# Tuning a nanobody against a DUF1048 protein from Terrisporobacter

A phenylalanine lies at the heart of this binding site, part of a hydrophobic patch formed by helices and bordered by glutamates and aspartates. It belongs to our target, a DUF1048 domain-containing protein from Terrisporobacter, and the binder facing it is a nanobody.

The target sequence, possibly one domain of the full protein: MNIKEIIEEKKEWKAHMARVKALPKDYQIVYKEIQKYIFKVGTVEAKDSMDLLLGIVDFFEEGAALSKEVLEVTGSDVAAFCDDLMKN

The starting nanobody: EVQLVESGGGLVQAGGFLRLSCELRGSFFNLYNMAWFRQAPGKEREFVAGMDPSGNPTEFVKGRFTISRDNAKSTVYLQMSSLKPEDTAIYFCARDVLRVIKTSTSAYDYWGRGTQVTVSS

The two are predicted to dock like this:
């Protein structure tokens, strides 16, 4: 991986986290628990984990824009939510 | 651009079968509640079936209509059997971020353009 590619990946991650920081606080808290869960469950490739996390931010932005509470969109069992995200 | 694209509608004789499909394009499908509604001429749009992200269905036309989802294809299906003229309607696909299936149109914020189902006697 060359220096240009490394800089671009860092920019993408920074932009992603800026989207997370713009969410309501309760959404940010649940996002952090989801991120920990996804990395714990063993998605070892960064690209696959990033695709899942991008999908979550898109979903959370929609829920927040519609004034839904975060647990209304994830349910109280956040691990089950993550498992549904990863189903094929 | 996010799109819900319904297909599979058409003209069918009473007693016949149809399979409607709804593909979500431009968005990650797996997390959404997916639902089918229908609207007959002169009537309000009504809930037909829904399926949560866990695969749990809620079906109002019991014994005749079955909902299923295929996350790999980002598609929800409505298998329609024993069709009757009273099933004639525009069938709409909808999605929602809420975890629990809701049967009110006001609970759904994103809709497809619909597909016409016409059942002749």
């Amino acid at each position: 991986m060359n220096i240009k590619e490394i800089i671009e990946e860092k920019k993408e991650w920074k932009a992603h986290m800026a989207r997370v920081k713009a969410l309501p606080k309760d959404y940010q808290i649940v996002y952090k628990e989801i991120q920990k869960y996804i990395f714990k469950v063993g998605t070892v490739e960064a690209k696959d984990s990033m695709d899942l996390l991008l999908g979550i931010v898109d979903f959370f932005e929609e829920g927040a824009a519609l004034s839904k509470e975060v647990l209304e969109v994830t349910g109280s069992d956040v691990a089950a939510f993550c498992d549904d995200l990863m189903k094929n | 651009e996010v799109q819900l694209v319904e297909s599979g509608g058409g003209l069918v004789q009473a007693g016949g079968f149809l399979r409607l499909s709804c593909e979500l394009r431009g968005s990650f499908f797996n997390l959404y509640n997916m639902a089918w509604f229908r609207q007959a001429p002169g009537k309000e749009r009504e809930f037909v079936a829904g399926m949560d992200p866990s695969g749990n269905p809620t079906e109002f036309v019991k014994g005749r209509f079955t909902i299923s989802r295929d996350n790999a294809k980002s598609t929800v299906y409505l298998q329609m059997s024993s069709l009757k003229p009273e099933d004639t309607a525009i069938y709409f696909c909808a999605r929602d971020v809420l975890r629990v299936i809701k049967t009110s149109t006001s609970a759904y914020d994103y809709w497809g353009r619909g597909t016409q189902v016409t059942v002749s006697s």

Residues are numbered sequentially along each chain, without an antibody numbering scheme. Every structure and binding outcome here is a computational prediction, and none has been measured.

At the start, the nanobody's Leu31, Tyr32 and Val97 gather around that phenylalanine, the target's Phe59. Nearby, its Arg95 and Arg99 form salt bridges with the target's Glu62 and Asp84, respectively. Each step mutates the working design, the best nanobody so far, and is compared with it.

## 1. What happens when positions 31 and 32 change together?

Tyrosine in place of Leu31, with phenylalanine in place of Tyr32, is predicted to be strongly deleterious. Before the change, Leu31 nestles against the target's Phe59, Phe81 and Leu85, while its CDR1 neighbor Tyr32 touches Phe59 and hydrogen bonds to Glu62. The variant has no reliable binding pose. Crowding at 31 or the missing hydroxyl at 32 could be responsible.

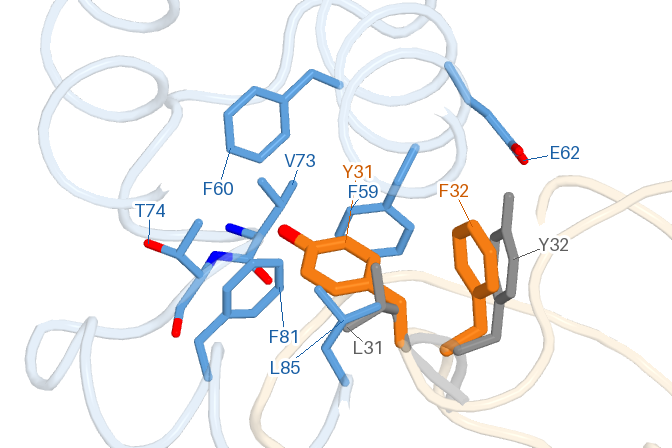
Tyrosine in place of Leu31 and phenylalanine in place of Tyr32, overlaid on the earlier pose, with old side chains gray, new ones orange and target residues such as Phe59, Glu62 and Phe81 blue. Each close-up shows one of several predicted models, with close polar atoms joined by dashes; a bond that most other predictions lack is treated as absent in the text.

## 2. How does arginine fare at position 32?

Arginine in place of Tyr32 is predicted to be strongly deleterious, and no dependable pose emerges. A positive charge might seem a natural partner for the target's Glu62, but tyrosine also rests against Phe59. A flexible, charged side chain is probably a poor substitute for that ring.

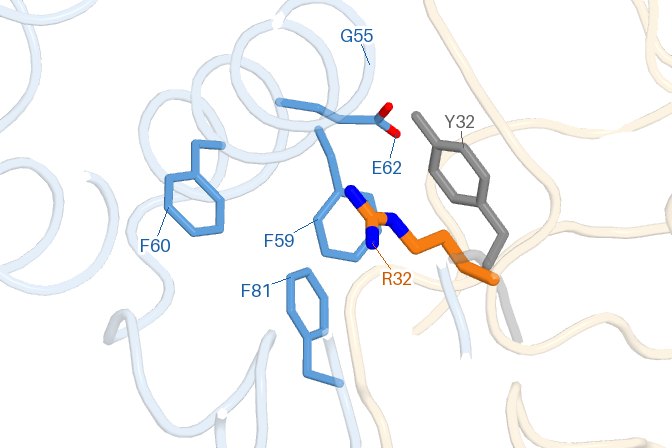
Arginine in place of Tyr32, overlaid on the earlier pose near the target's Phe59 and Glu62.

## 3. What do charges at positions 28 and 53 do?

Glutamate in place of Phe28 and arginine in place of Pro53 are together predicted to be strongly deleterious. The original residues, in CDR1 and CDR2, lean on the target's Leu85 and Asp84, respectively. The variant cannot be placed with confidence, so it is unclear whether losing the aromatic ring or the rigid proline matters more.

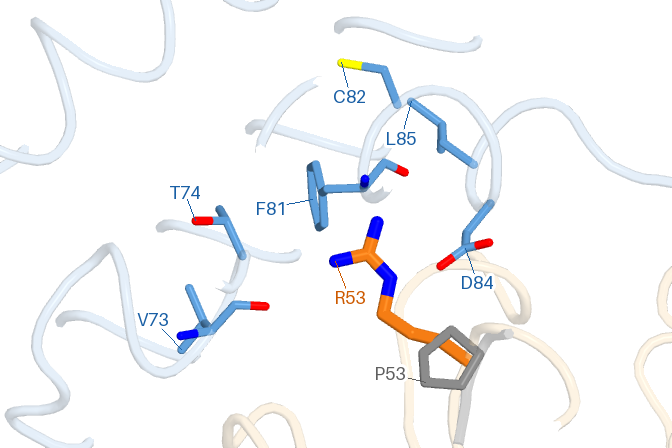
Arginine in place of Pro53, overlaid on the earlier pose near the target's Phe81, Asp84 and Leu85.

## 4. What about histidine at 28 and glutamate at 54?

With histidine in place of Phe28 and glutamate in place of Ser54, the predicted effect is strongly deleterious, and the pose is uncertain. The original Ser54, in CDR2, hydrogen bonds to the target's Asp84 and, through its backbone, to Lys87. Glutamate could repel Asp84, although the more polar ring at 28 may also contribute.

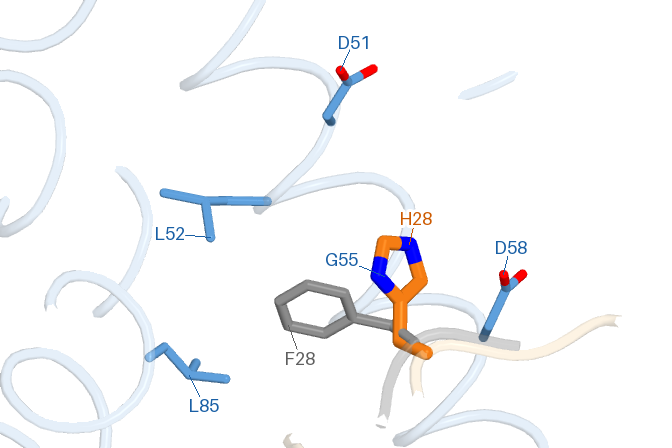
Histidine in place of Phe28, with the target's Asp51, Leu52 and Leu85.

## 5. How do tyrosine at 28 and methionine at 32 combine?

Putting tyrosine in place of Phe28 and methionine in place of Tyr32 is predicted to be strongly deleterious. No trustworthy pose remains to inspect. One mutation adds a hydroxyl to the ring beside the target's Leu85, and the other removes the ring and hydroxyl that meet Phe59 and Glu62. This step alone cannot separate them.

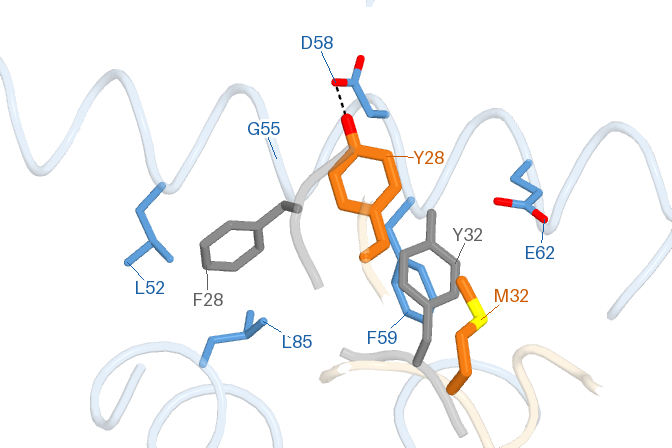
Tyrosine in place of Phe28 and methionine in place of Tyr32, near the target's Leu52, Phe59, Glu62 and Leu85.

## 6. What does lysine do at position 28?

Lysine in place of Phe28 is predicted to be neutral, and the working design stays as it is. Lysine leaves the target's Leu85 and only grazes Leu52 and Gly55. The nanobody's Asn30 also loses its hydrogen bond to the Leu85 backbone, and Val97 its contact with Glu62. Phenylalanine therefore seems dispensable here.

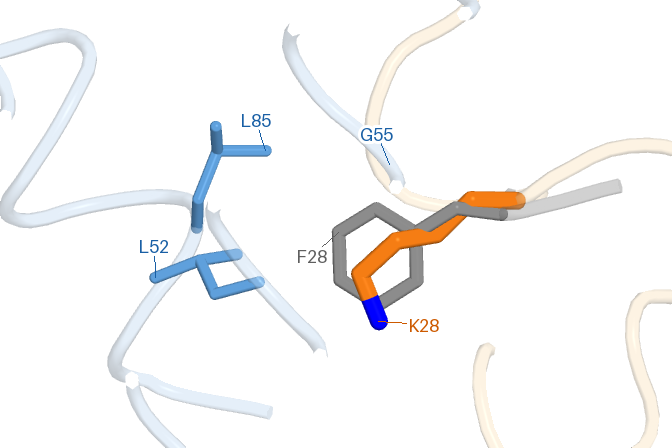
Lysine in place of Phe28, near the target's Leu52, Gly55 and Leu85.

## 7. How does CDR3 respond to changes at 99 and 109?

Proline in place of Arg99, paired with threonine in place of Asp109, is predicted to be strongly deleterious, with no credible pose. Asp109 simply rests on the target's Leu66. Arg99 does much more: it forms a backbone-to-backbone hydrogen bond with Glu72, lies along Thr74, Gly75 and Phe81, and pairs with Asp84. That makes proline the likelier cause.

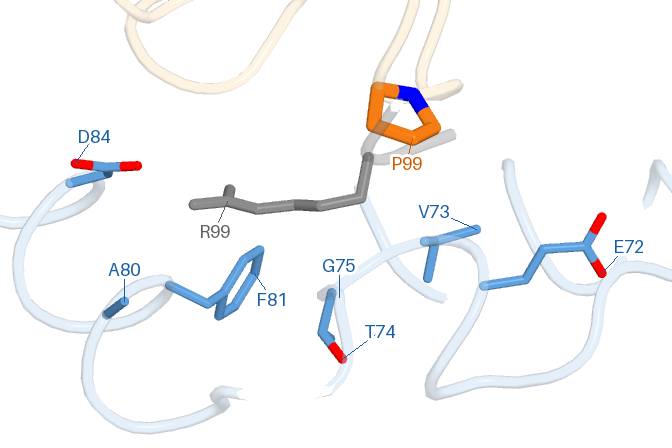
Proline in place of Arg99, with the target's Glu72, Phe81 and Asp84.

## 8. What does tyrosine at 28 do on its own?

Tyrosine in place of Phe28 is predicted to be beneficial and joins the working design. The ring moves from the target's Leu85 to Asp51 and Leu52, a partly polar surface that may suit a hydroxyl. The nanobody's Leu31 gains contact with the target's Ile56, while Tyr32 gives up its hydrogen bond to Glu62.

This points to methionine as the trouble in step 5, and suggests that Tyr32 matters more for its ring than for that bond.

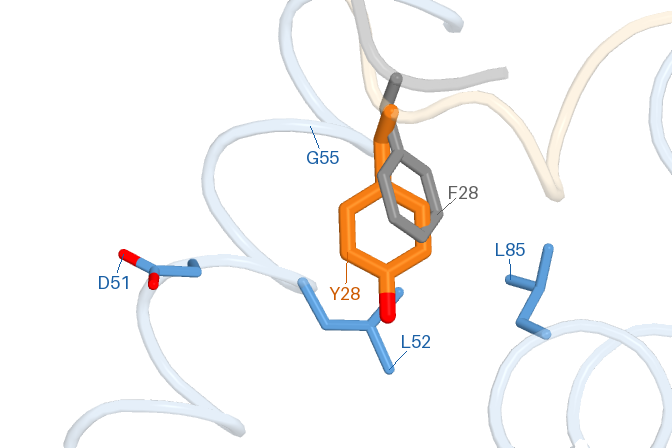
Tyrosine in place of Phe28, with the target's Asp51, Leu52 and Leu85.

## 9. What does proline at 99 do on its own?

Proline in place of Arg99 is predicted to be strongly deleterious, leaving the pose unresolved. Proline has no charge for the target's Asp84, no long side chain to lay against Phe81, and no backbone NH to donate a hydrogen bond. It may also bend CDR3 away from Glu72.

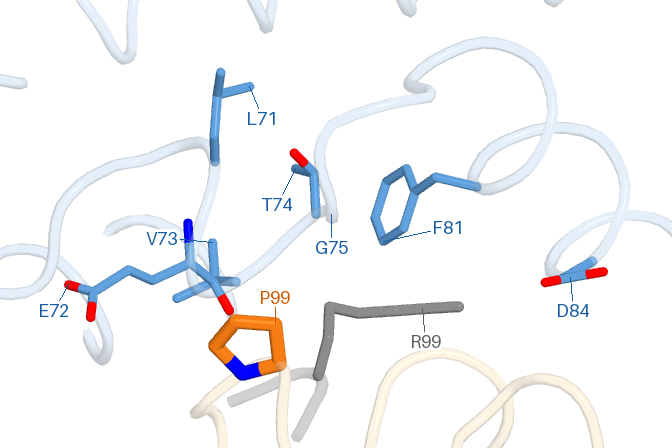
Proline in place of Arg99, overlaid on the earlier pose near the target's Glu72, Phe81 and Asp84.

## 10. What do opposite charges at 30 and 32 do?

For aspartate in place of Asn30 plus arginine in place of Tyr32, the prediction is strongly deleterious, without a reliable pose. The original Asn30 hydrogen bonds to the backbone of the target's Leu85 and Lys87, and aspartate lacks its side-chain donor. However, arginine at 32, which removes the ring from Phe59, was costly alone in step 2 and could explain the result.

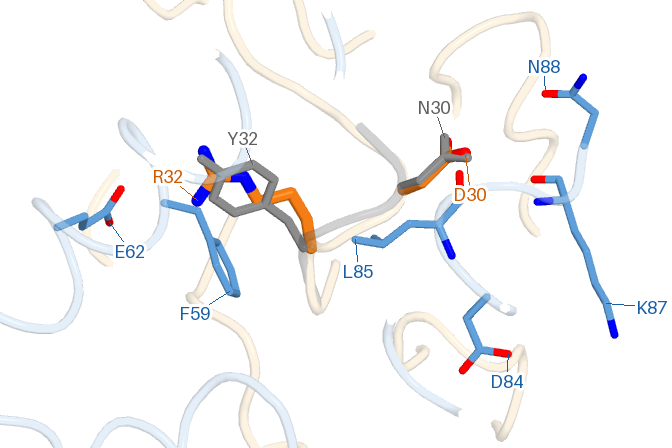
Aspartate in place of Asn30 and arginine in place of Tyr32, overlaid on the earlier pose near the target's Phe59, Glu62, Leu85 and Lys87.

## 11. What happens when an acid moves along CDR3?

Glutamate in place of Ala107, together with threonine in place of Asp109, is predicted to be beneficial, and both are carried forward. Ala107 has no steady target contact, whereas glutamate just reaches the target's Lys68. Threonine settles against Leu66, which aspartate by now only brushes. Shifting negative charge toward a lysine and away from a leucine makes chemical sense, though neither mutation can claim the gain alone.

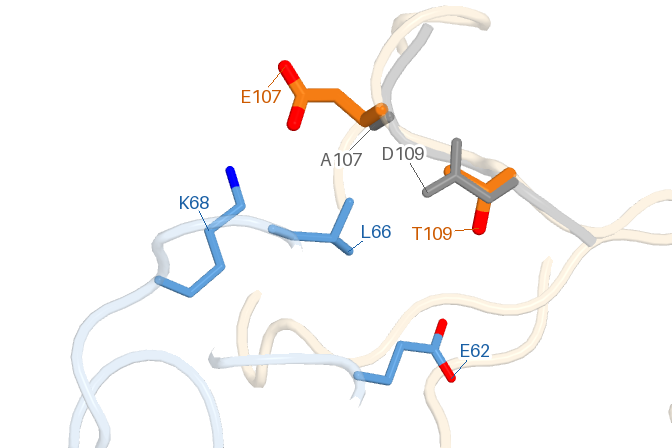
Glutamate in place of Ala107 and threonine in place of Asp109, with the target's Glu62, Leu66 and Lys68.

## 12. What comes of small changes at 28 and 101?

Phenylalanine in place of Tyr28, with valine in place of Ile101, is predicted to be deleterious. Either ring sits against the target's Leu52, and neither residue at 101, in CDR3, steadily touches the target. The contacts do not explain the decline, though it agrees with the preference for tyrosine in step 8.

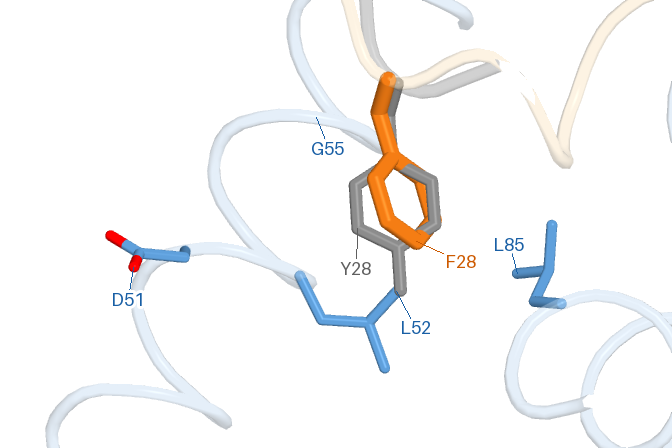
Phenylalanine in place of Tyr28, with the target's Asp51 and Leu52.

## 13. How do lysine at 30 and histidine at 95 fare?

The combination of lysine in place of Asn30 and histidine in place of Arg95 is predicted to be strongly deleterious. Lysine keeps the packing and backbone hydrogen bond with the target's Leu85 but loses the bond to Lys87. Histidine, shorter than arginine and mostly uncharged, scarcely reaches Glu62. The lost CDR3 salt bridge is a plausible cause, and a new contact between the nanobody's Tyr28 and the target's Gly55 does not compensate.

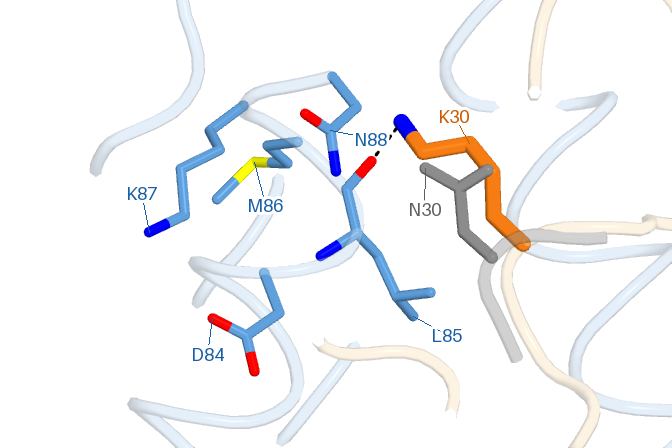
Lysine in place of Asn30, near the target's Leu85, Lys87 and Asn88.

## 14. How does proline at 99 behave in the updated CDR3?

In this background, proline in place of Arg99 is predicted to be strongly deleterious. This time there is a pose to examine. Proline merely touches the target's Glu72, giving up the backbone hydrogen bond, the Asp84 salt bridge and the packing on Thr74, Gly75 and Phe81. The nanobody's Val97 and Leu98 also lose contact with Val73 and Glu72, respectively, suggesting that Arg99 holds this whole stretch against the target.

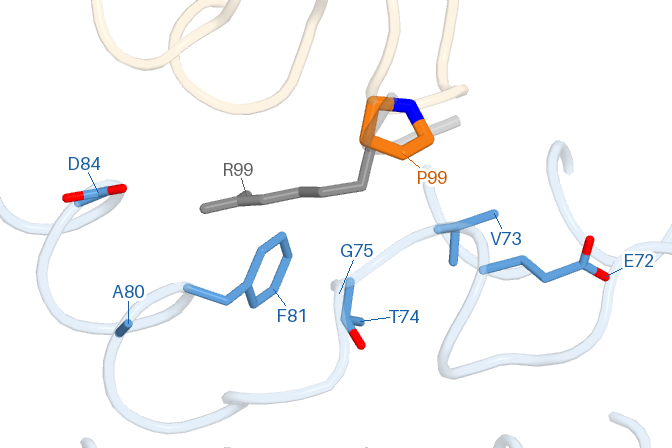
Proline in place of Arg99, with the target's Glu72, Val73, Phe81 and Asp84.

## 15. What do proline at 28 and arginine at 30 do?

Proline in place of Tyr28 and arginine in place of Asn30 are jointly predicted to be strongly deleterious. Proline leaves the target's Leu52 and only skims Gly55 and Asp58. Arginine keeps the hydrogen bond to the Leu85 backbone and touches Asn88, but loses the bond to Lys87. The nanobody's Leu31 slips off the target's Ile56, although Tyr32 regains its bond to Glu62. CDR1 appears to shift, perhaps because proline constrains its backbone.

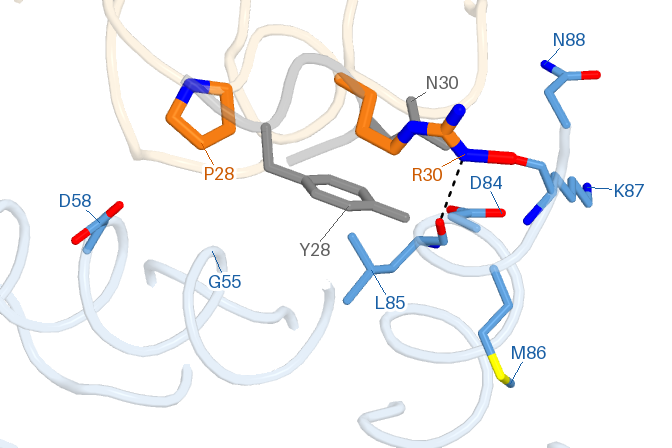
Proline in place of Tyr28 and arginine in place of Asn30, near the target's Gly55, Asp58, Leu85 and Asn88.

## 16. What about arginine at 30 with serine at 96?

Arginine in place of Asn30, now with serine in place of Asp96, is predicted to be beneficial, and both enter the working design. Arginine lies along the target's Leu85 and Lys87, keeping the hydrogen bond to the Lys87 backbone but not the one to Leu85. Position 96, in CDR3, makes no steady target contact before or after.

Both mutations make the nanobody more positive, which may suit this acidic site, but their shares are unknown. Arginine's success here casts more suspicion on proline in step 15.

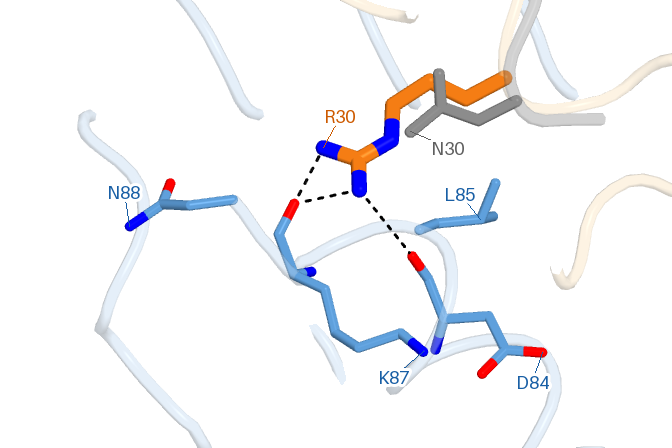
Arginine in place of Asn30, with the target's Leu85, Lys87 and Asn88.

## 17. How do leucine at 54 and lysine at 95 fare?

Leucine in place of Ser54, alongside lysine in place of Arg95, is predicted to be deleterious. Lysine preserves the salt bridge to the target's Glu62, while leucine trades a hydrogen bond to Asp84 for simple packing. The nanobody's Tyr32 gains packing and a hydrogen bond with Glu62, and Arg99 exchanges contact with the target's Gly75 for Val73. A greasy side chain against a carboxylate is a likely cost, though lysine may contribute.

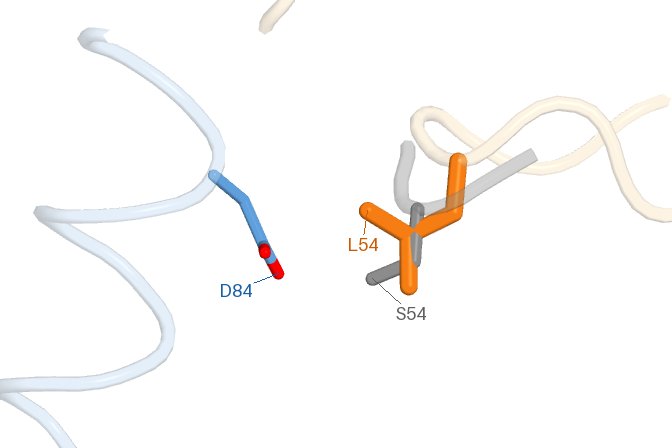
Leucine in place of Ser54, beside the target's Asp84.

## 18. What do valine at 101 and asparagine at 109 do?

With valine in place of Ile101 and asparagine in place of Thr109, the predicted effect is neutral, so neither is kept. Position 101 still has no steady target contact. Asparagine stays against the target's Leu66 but lacks the hydrogen bond that threonine now makes to Glu62, suggesting that this bond is dispensable.

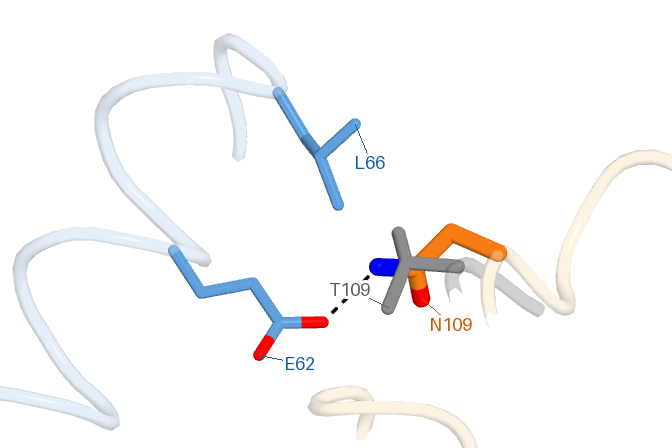
Asparagine in place of Thr109, with the target's Glu62 and Leu66.

## What does this target want from a binder?

The best design overall comes from step 16: EVQLVESGGGLVQAGGFLRLSCELRGSYFRLYNMAWFRQAPGKEREFVAGMDPSGNPTEFVKGRFTISRDNAKSTVYLQMSSLKPEDTAIYFCARSVLRVIKTSTSEYTYWGRGTQVTVSS

It differs from the start by Tyr28, Arg30, Ser96, Glu107 and Thr109. It has a confidently modelled interface and is predicted to bind far better than the starting nanobody.

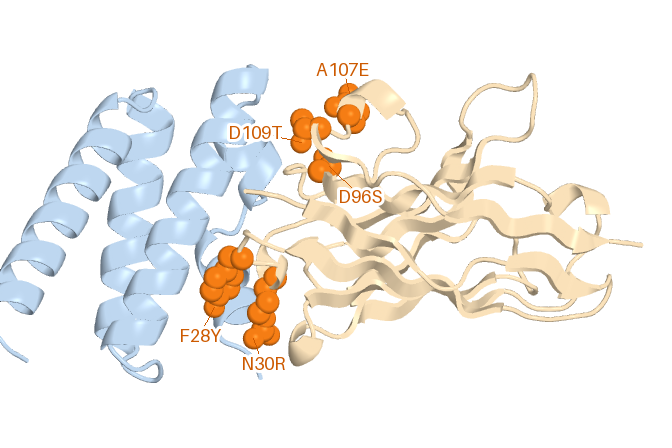
The final complex, with the target pale blue, the nanobody pale orange and side chains that differ from the start as orange spheres.

The predictions favor a hydrophobic center. The nanobody's Leu31 covers the target's Gly55, Ile56, Phe59, Phe81 and Leu85, with Tyr32 and Val97 closing in on Phe59 and Leu98 resting on Lys68 and Glu72. Position 32 appears to need its tyrosine, since every variant replacing it fares badly. At 28, tyrosine against the target's Asp51 and Leu52 is the preferred choice.

Around that center, they favor complementary charges and hydrogen bonds. Arg99 has the clearest support, linking the target's Glu72 backbone, Phe81 and Asp84. Position 95 seems to want a long, positive side chain for the target's Glu62, and position 54 a small hydrogen-bond donor for Asp84. At the edges, Arg30 meets the target's Leu85 and Lys87, Glu107 forms a salt bridge with Lys68 in the final model, and an uncharged residue at 109 suits Leu66.

Above all, the predictions argue against proline at 99 and arginine or methionine at 32. More tentatively, because these mutations come only in pairs, they discourage proline at 28, a bulky ring at 31, histidine at 95, and an acidic or greasy side chain at 54.